Tuning a minibinder against a fish BAG domain protein

The target is a BAG domain-containing protein from Teleostei.

Target sequence: MAVWCNACSALLFAVIQGFLAKDLQAEALSKLDQRVKSAAEQFMKILEQMDSMSLPENFSDCRMKKKGLIKLVQDFLAQCDRIEAGISDHLAKIQSKNLALAD

Starting minibinder: MKALRKALREKAEEMAKKSPRLARLFNPMIDFYFEVVERFGEDSEQAREVFELLERIKELVGDLYSP

Modelled complex:
């Protein structure tokens, strides 16, 4: 169960395999980066809303379910960070290569 | 509530076809919503907050898997 965002992972995998043209690779990675950033913002908002939710101490079952859900959301955020790092690395490689070719 | 529960489960099934992992977040959030409704009432602030979380997850799936 390692894959959590199939569309984001599939597009990144395709770009890494190099089946897209170089110009299209940069554009595709930029669009993927925007989608991942937007997803991360949504997960952060979910986490903020859950953290701010008031549950009395005598409702321990509800508090435990909330804690479990928070952990799941944190796992999604960690994956977003890894995908963004991968996108940033590949964009830098593509842009550096394009500058060399344009000379 | 029965109609809402059925609608949310059907949405979770559709979500699982696109992203099984996001459905694994959405399904326990549905369970949490109805537990909160049972304990605090459907008009409570807590129930409203969890319903907003369900809607946010649905929007996230739409954003990730639409053109």
């Amino acid at each position: 169960m390692a894959v959590w965002c199939n569309a984001c992972s599939a597009l990144l995998f395709a770009v890494i395999q190099g089946f897209l043209a170089k110009d299209l690779q940069a554009e595709a990675l930029s669009k993927l980066d925007q989608r991942v950033k937007s997803a991360a913002e949504q997960f952060m908002k979910i986490l903020e809303q859950m953290d701010s939710m008031s549950l009395p101490e005598n409702f321990s079952d509800c508090r435990m379910k909330k804690k479990g859900l928070i952990k799941l959301v944190q796992d999604f955020l960690a994956q977003c960070d890894r995908i963004e790092a991968g996108i940033s690395d590949h964009l830098a490689k593509i842009q550096s290569k394009n500058l060399a070719l344009a000379d | 509530m029965k109609a809402l529960r059925k609608a949310l489960r059907e949405k979770a099934e559709e979500m699982a076809k696109k992203s099984p992992r996001l459905a694994r977040l959405f399904n326990p959030m549905i369970d949490f919503y109805f537990e909160v409704v049972e304990r605090f009432g459907e008009d409570s602030e807590q129930a409203r907050e969890v319903f907003e979380l369900l809607e946010r997850i649905k929007e996230l799936v739409g954003d990730l898997y639409s053109p």

Every structure and outcome here is computed rather than measured, with effects on binding inferred from models of the complex and how well their interfaces rate.

The first trial, D63T in the binder's third helix, is predicted to boost binding. The aspartate has no steady contact with the target, whereas the threonine rests against the target's S38 and A39 and makes a backbone hydrogen bond to its R35. A small, neutral side chain with a methyl group probably suits these small neighbors better than a carboxylate that prefers water. This design becomes the current lead.

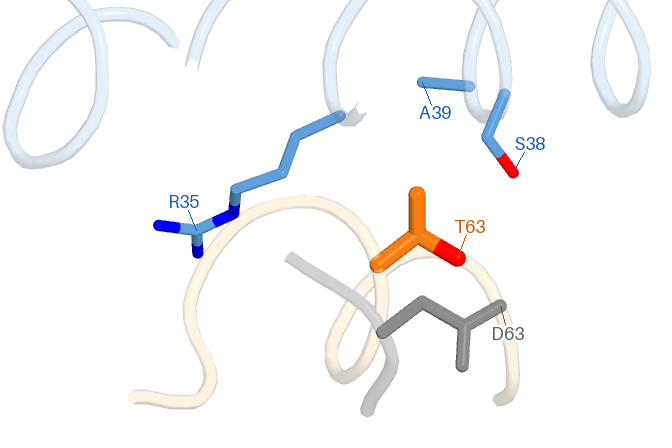
D63T beside the target's R35, S38 and A39, with the old side chain in gray, the new one in orange and target residues in blue. Throughout, dashed lines are the polar contacts of just the one model drawn; the text follows the consensus of the predictions, so the two can differ.

Next, L53I+I57F+T63W, all in helix 3, is predicted to diminish binding sharply. I53 keeps the leucine's contacts with the target's I46 and Q49 but not M50, while F57 leans on the target's I46, which the isoleucine only grazed. W63 retains S38 but gives up A39 and the bond to R35. Tryptophan may be too bulky for the spot threonine fills, though the three mutations cannot be judged separately.

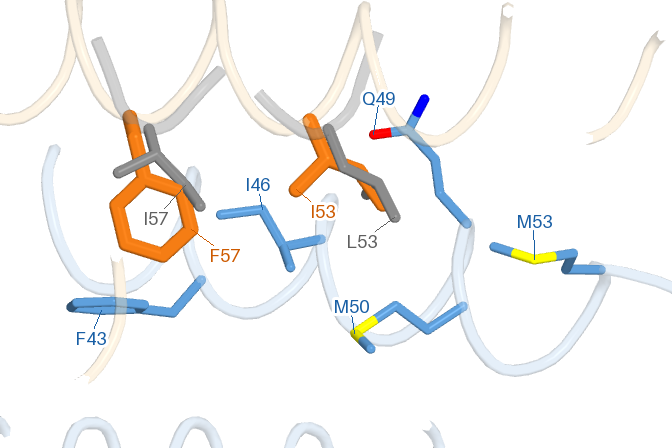
L53I and I57F with the target's F43, I46, Q49, M50 and M53.

With L25F, in helix 2, predicted binding is much weaker. The leucine sits on a hydrophobic patch made of the target's L72, V73 and F76. Phenylalanine trades V73 for W4, and the binder shifts, pulling its R21 and L22 off the target's F76 and its L22 off F43 too. A rigid ring seems to fit this patch less well than leucine does.

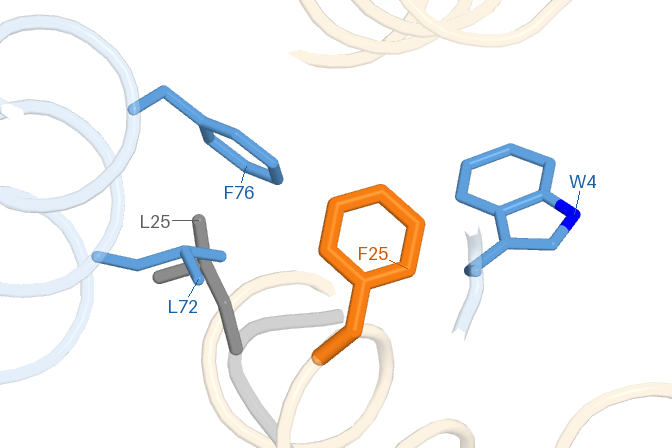
L25F near the target's W4, L72 and F76, with the old binder laid onto the new pose.

The calculation strongly disfavors M29I+F32W+R39Y, also in helix 2. The shorter I29 still touches the target's L69 but no longer reaches M50. F32 lies amid the target's M53, C62, K65, K66 and L69, and tryptophan there adds L55 while dropping K65. Y39 meets the target's F59, as the arginine did. Elsewhere, the binder's L25 loses F76 and its F40 loses L55. The bigger ring at 32 may disturb neighboring packing, but it is not tested alone.

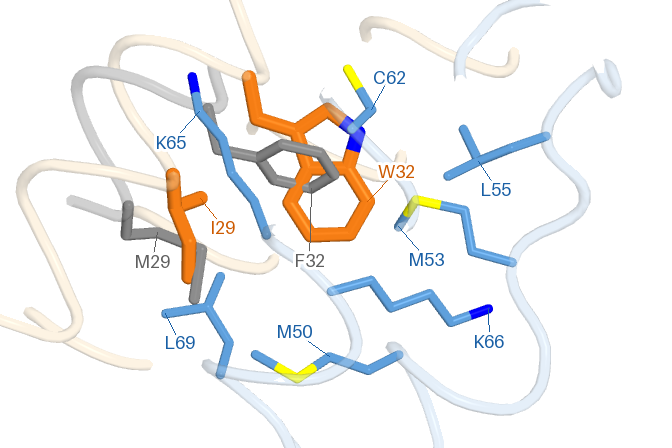
F32W and M29I among the target's M50, M53, L55, C62, K65, K66 and L69.

E35A leaves predicted binding about the same, so the current lead stays. This helix 2 glutamate forms a salt bridge with the target's K65 but also sits near its negative D61. Alanine removes both interactions and still packs against C62 and K65, so the lost attraction and repulsion may roughly cancel. The binder shifts and sheds the same R21 and L22 contacts as with L25F, which suggests those losses alone do not explain that earlier result.

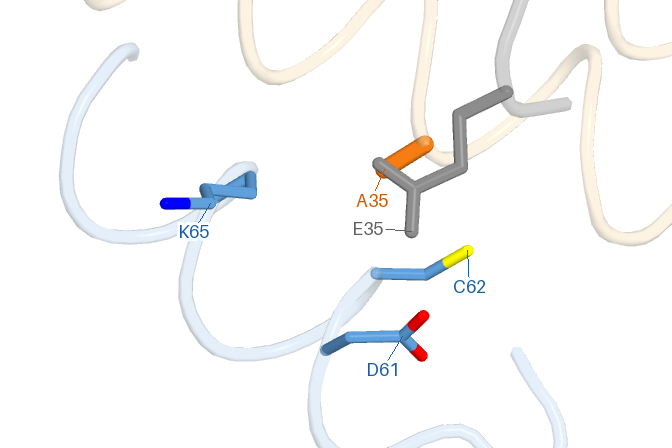
E35A next to the target's D61, C62 and K65.

R56I, in helix 3, is predicted to stabilize the complex. The arginine hydrogen-bonds to the target's Q49, but it also brings a positive charge close to the target's K45. Isoleucine gives up the bond and nestles against Q42, K45 and I46. Relief from repulsion is a likely benefit, and the carbon stems of glutamine and lysine make reasonable partners for a hydrophobic side chain. The mutation joins D63T in the current lead.

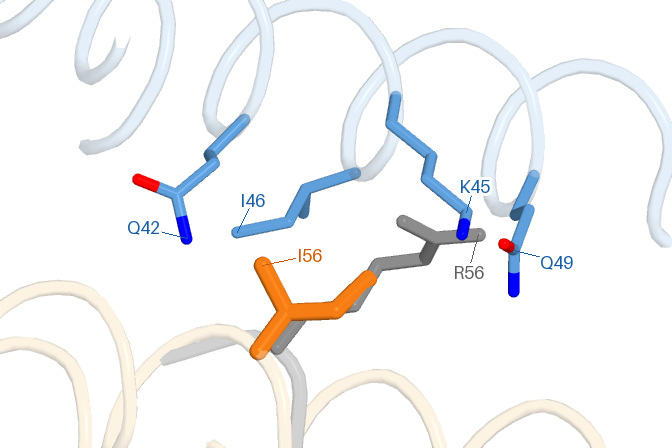
R56I with the target's Q42, K45, I46 and Q49.

The combination L25F+Q46P+L60I is predicted to be very harmful. This time F25 keeps the target's L72, V73 and F76 and adds L69. In helix 3, P46 touches the target's L55, and I60 holds Q42 and F43 but loses A39. The binder's T63 also loses its bond to R35. L25F is a natural suspect given its result alone, but its contacts here do not explain the drop, and the others may contribute.

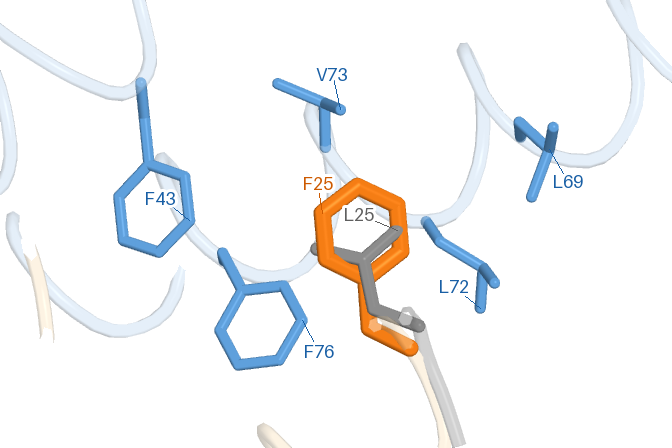
L25F with the target's F43, L69, L72, V73 and F76.

Predicted binding is stronger with F40M+E52R+L60I. At the end of helix 2, methionine keeps only the target's F59, where phenylalanine also touched L55 and P56. Position 52, in helix 3, just brushes the target's Q49 with either charge, and I60 again keeps Q42 and F43 without A39. The mutated residues thus touch less of the target, although hydrogen bonds appear from the binder's Q46 to the target's S54 backbone and from the binder's P67 backbone to R35. These might help, but no single mutation can take the credit. All three enter the current lead.

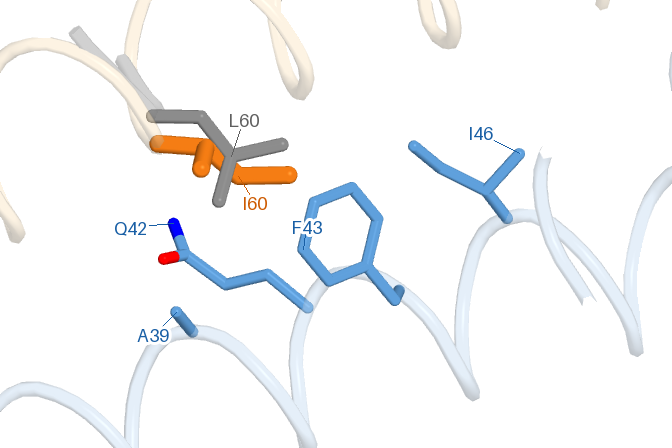
L60I beside the target's A39, Q42, F43 and I46.

L64Q, near the end of helix 3, is predicted to destabilize the complex. Leucine packs against the target's C5 and A39. Glutamine keeps the backbone bond to R35, adds a bond to that residue's backbone and touches W4, but leaves C5 and A39. Next door, the binder's T63 loses S38, A39 and a hydrogen bond it now makes to Q42. The extra polar contact apparently cannot replace the nonpolar packing.

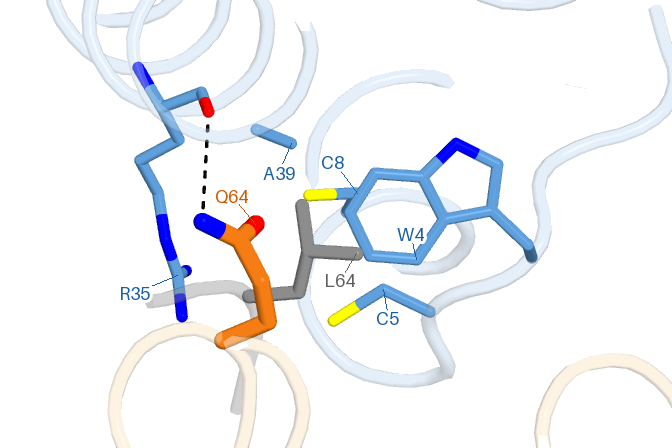
L64Q among the target's W4, C5, C8, R35 and A39.

V50A is predicted to be harmless, though no improvement, and is not kept. The helix 3 valine rests on the target's M53, which alanine hardly reaches. That contact appears to contribute little.

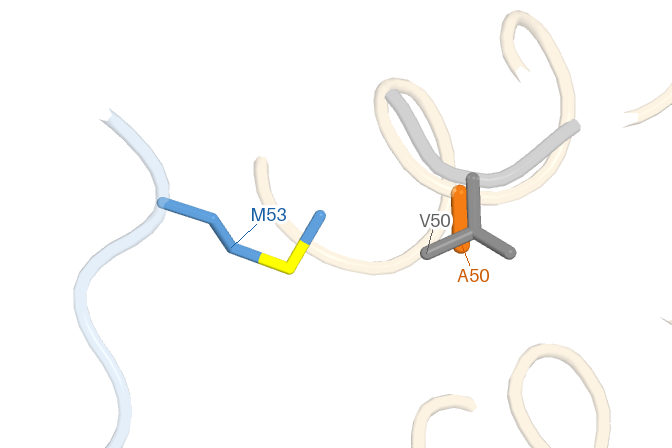
V50A opposite the target's M53.

The calculation has no clear preference between Q46P+R52S+Y65F and the current lead, which stays. Proline loses the glutamine's bond to the target's S54 backbone, and S52 is as marginal to the target's Q49 as arginine was. At the tip of helix 3, F65 lacks tyrosine's hydroxyl and loses the bond to the target's N6 backbone and the contact with A7, while still touching N6. Neither hydrogen bond seems essential, which also casts doubt on the Q46 bond as the source of the earlier gain.

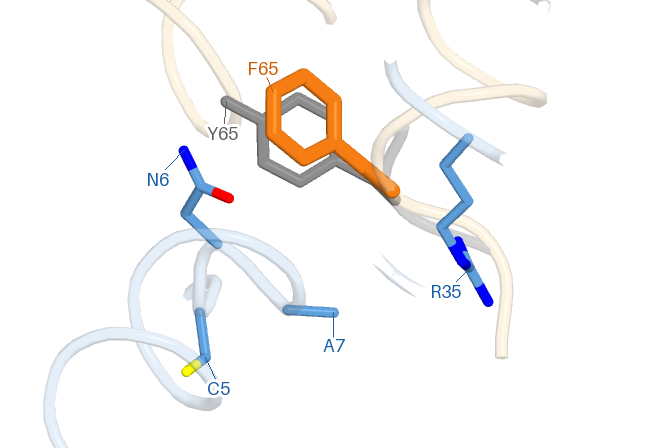
Y65F near the target's C5, N6, A7 and R35.

L53N makes little difference to predicted binding and is set aside. Leucine spans the target's I46, Q49 and M50, while the polar asparagine touches only I46. The binder's F32 picks up M50, which may compensate.

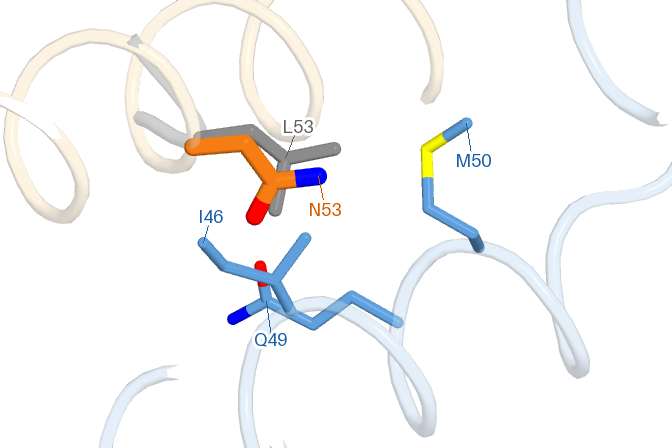
L53N with the target's I46, Q49 and M50.

L22M+R39K+V50F is predicted to diminish binding greatly. The old contacts at all three positions survive: M22, in helix 2, meets the target's F43 and F76, K39 keeps F59 and adds C62, and F50 sits on M53. The losses are elsewhere, as the binder's F32 leaves the target's M53 and L55 and its T63 leaves S38. A large ring at 50 could be crowding F32 away from M53, but the other two mutations cannot be cleared.

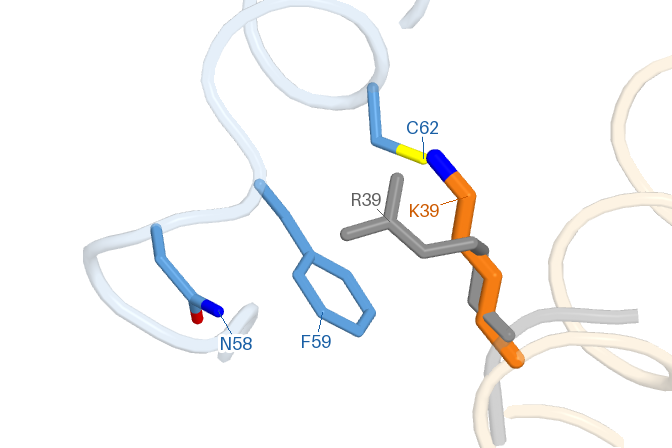
R39K beside the target's N58, F59 and C62.

With L53E, predicted binding is again about level, and the leucine stays. Glutamate keeps the target's I46 and Q49 but not M50, and the binder's E49 gains contacts with the target's Q49 and M53. Since both asparagine and glutamate are tolerated, position 53 probably has some access to water and does not depend on being hydrophobic.

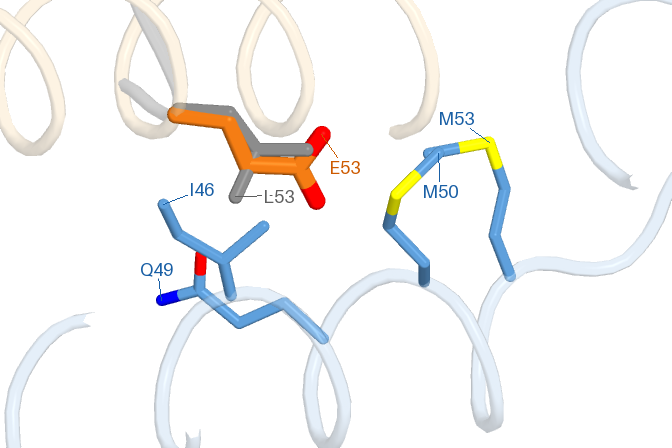
L53E with the target's I46, Q49, M50 and M53.

P28R+R39M+Y65E is disfavored by the calculation. In helix 2, R28 touches the target's L72 instead of L69, and M39 keeps F59 while adding C62. E65 contacts the target's C5 in place of N6 and A7. The binder's F32 also loses K65, and its T63 loses S38 and A39. Given that phenylalanine was tolerated at 65, losing the ring may matter more than losing the hydroxyl, though both changes come bundled with others.

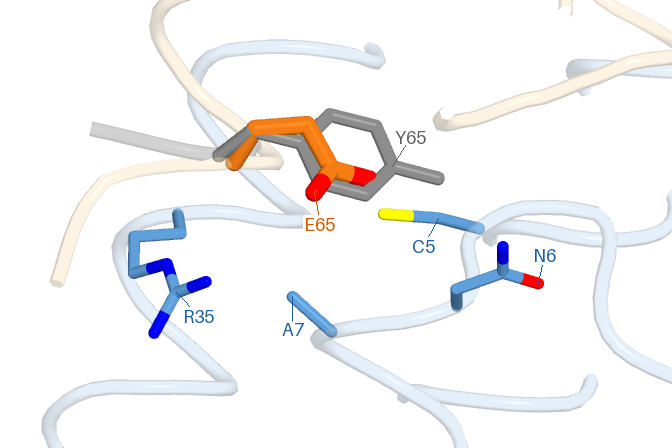
Y65E near the target's C5, N6, A7 and R35.

F32P+V50A+E59V is predicted to be severely harmful. The model cannot place the binder with confidence, so there are no new contacts to read. V50A was neutral alone, and E59, in helix 3, only skims the target's Q42. F32P is the likeliest cause, though it is not isolated: it removes a ring that touches the target's M53, L55, C62, K65, K66 and L69, and puts a helix-breaking residue inside helix 2.

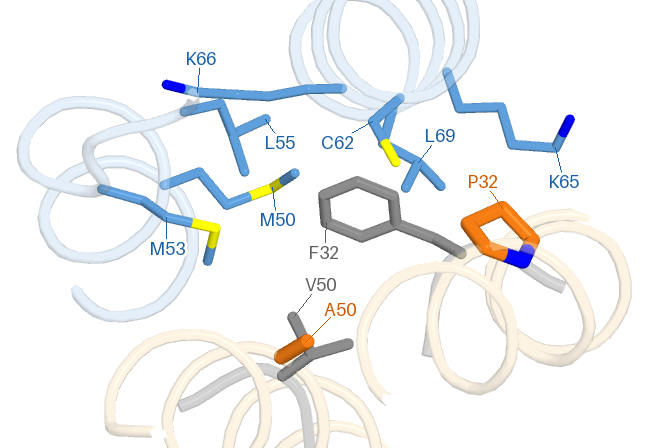
F32P and V50A with the target's M50, M53, L55, C62, K65, K66 and L69, the variant laid onto the earlier design's pose.

The best design overall carries F40M+E52R+R56I+L60I+D63T. Its predicted binding is much stronger than that of the starting design, and its interface is modelled with confidence.

Final sequence: MKALRKALREKAEEMAKKSPRLARLFNPMIDFYFEVVERMGEDSEQAREVFRLLEIIKEIVGTLYSP

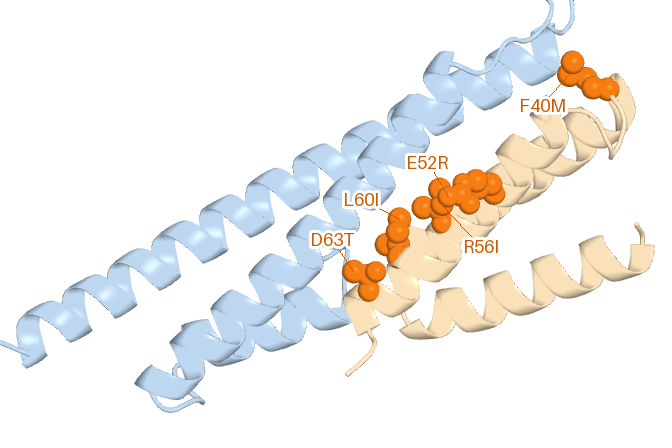
The whole final complex, with the target in pale blue, the binder in pale orange and the side chains that differ from the start as orange spheres.

For this target, the predictions favor two helices lined with well-fitted, mostly nonpolar side chains. On binder helix 2, they favor leucine at 25 against the target's L72, V73 and F76, and phenylalanine at 32 in the site running from M53 to L69, although the evidence for 32 comes only from combined mutations. On helix 3, they favor an uncharged, hydrophobic residue at 56 beside the target's K45 and I46, a small neutral one such as threonine at 63 by S38 and A39, and leucine at 64 against C5 and A39. Binder L22 and I60 complete this surface at the target's F43, though neither position is tested alone.

The calculation is relaxed about the salt bridge from binder position 35, the hydrogen bonds from 46 and 65, a smaller residue at 50 and a polar one at 53. It suggests avoiding a positive charge at 56, aspartate at 63, glutamine at 64 and proline at 32. Extra bulk also looks risky: every design with a new or larger aromatic ring at 25, 32, 39, 50, 57 or 63 has much weaker predicted binding, though only at 25 is that shown by a single mutation.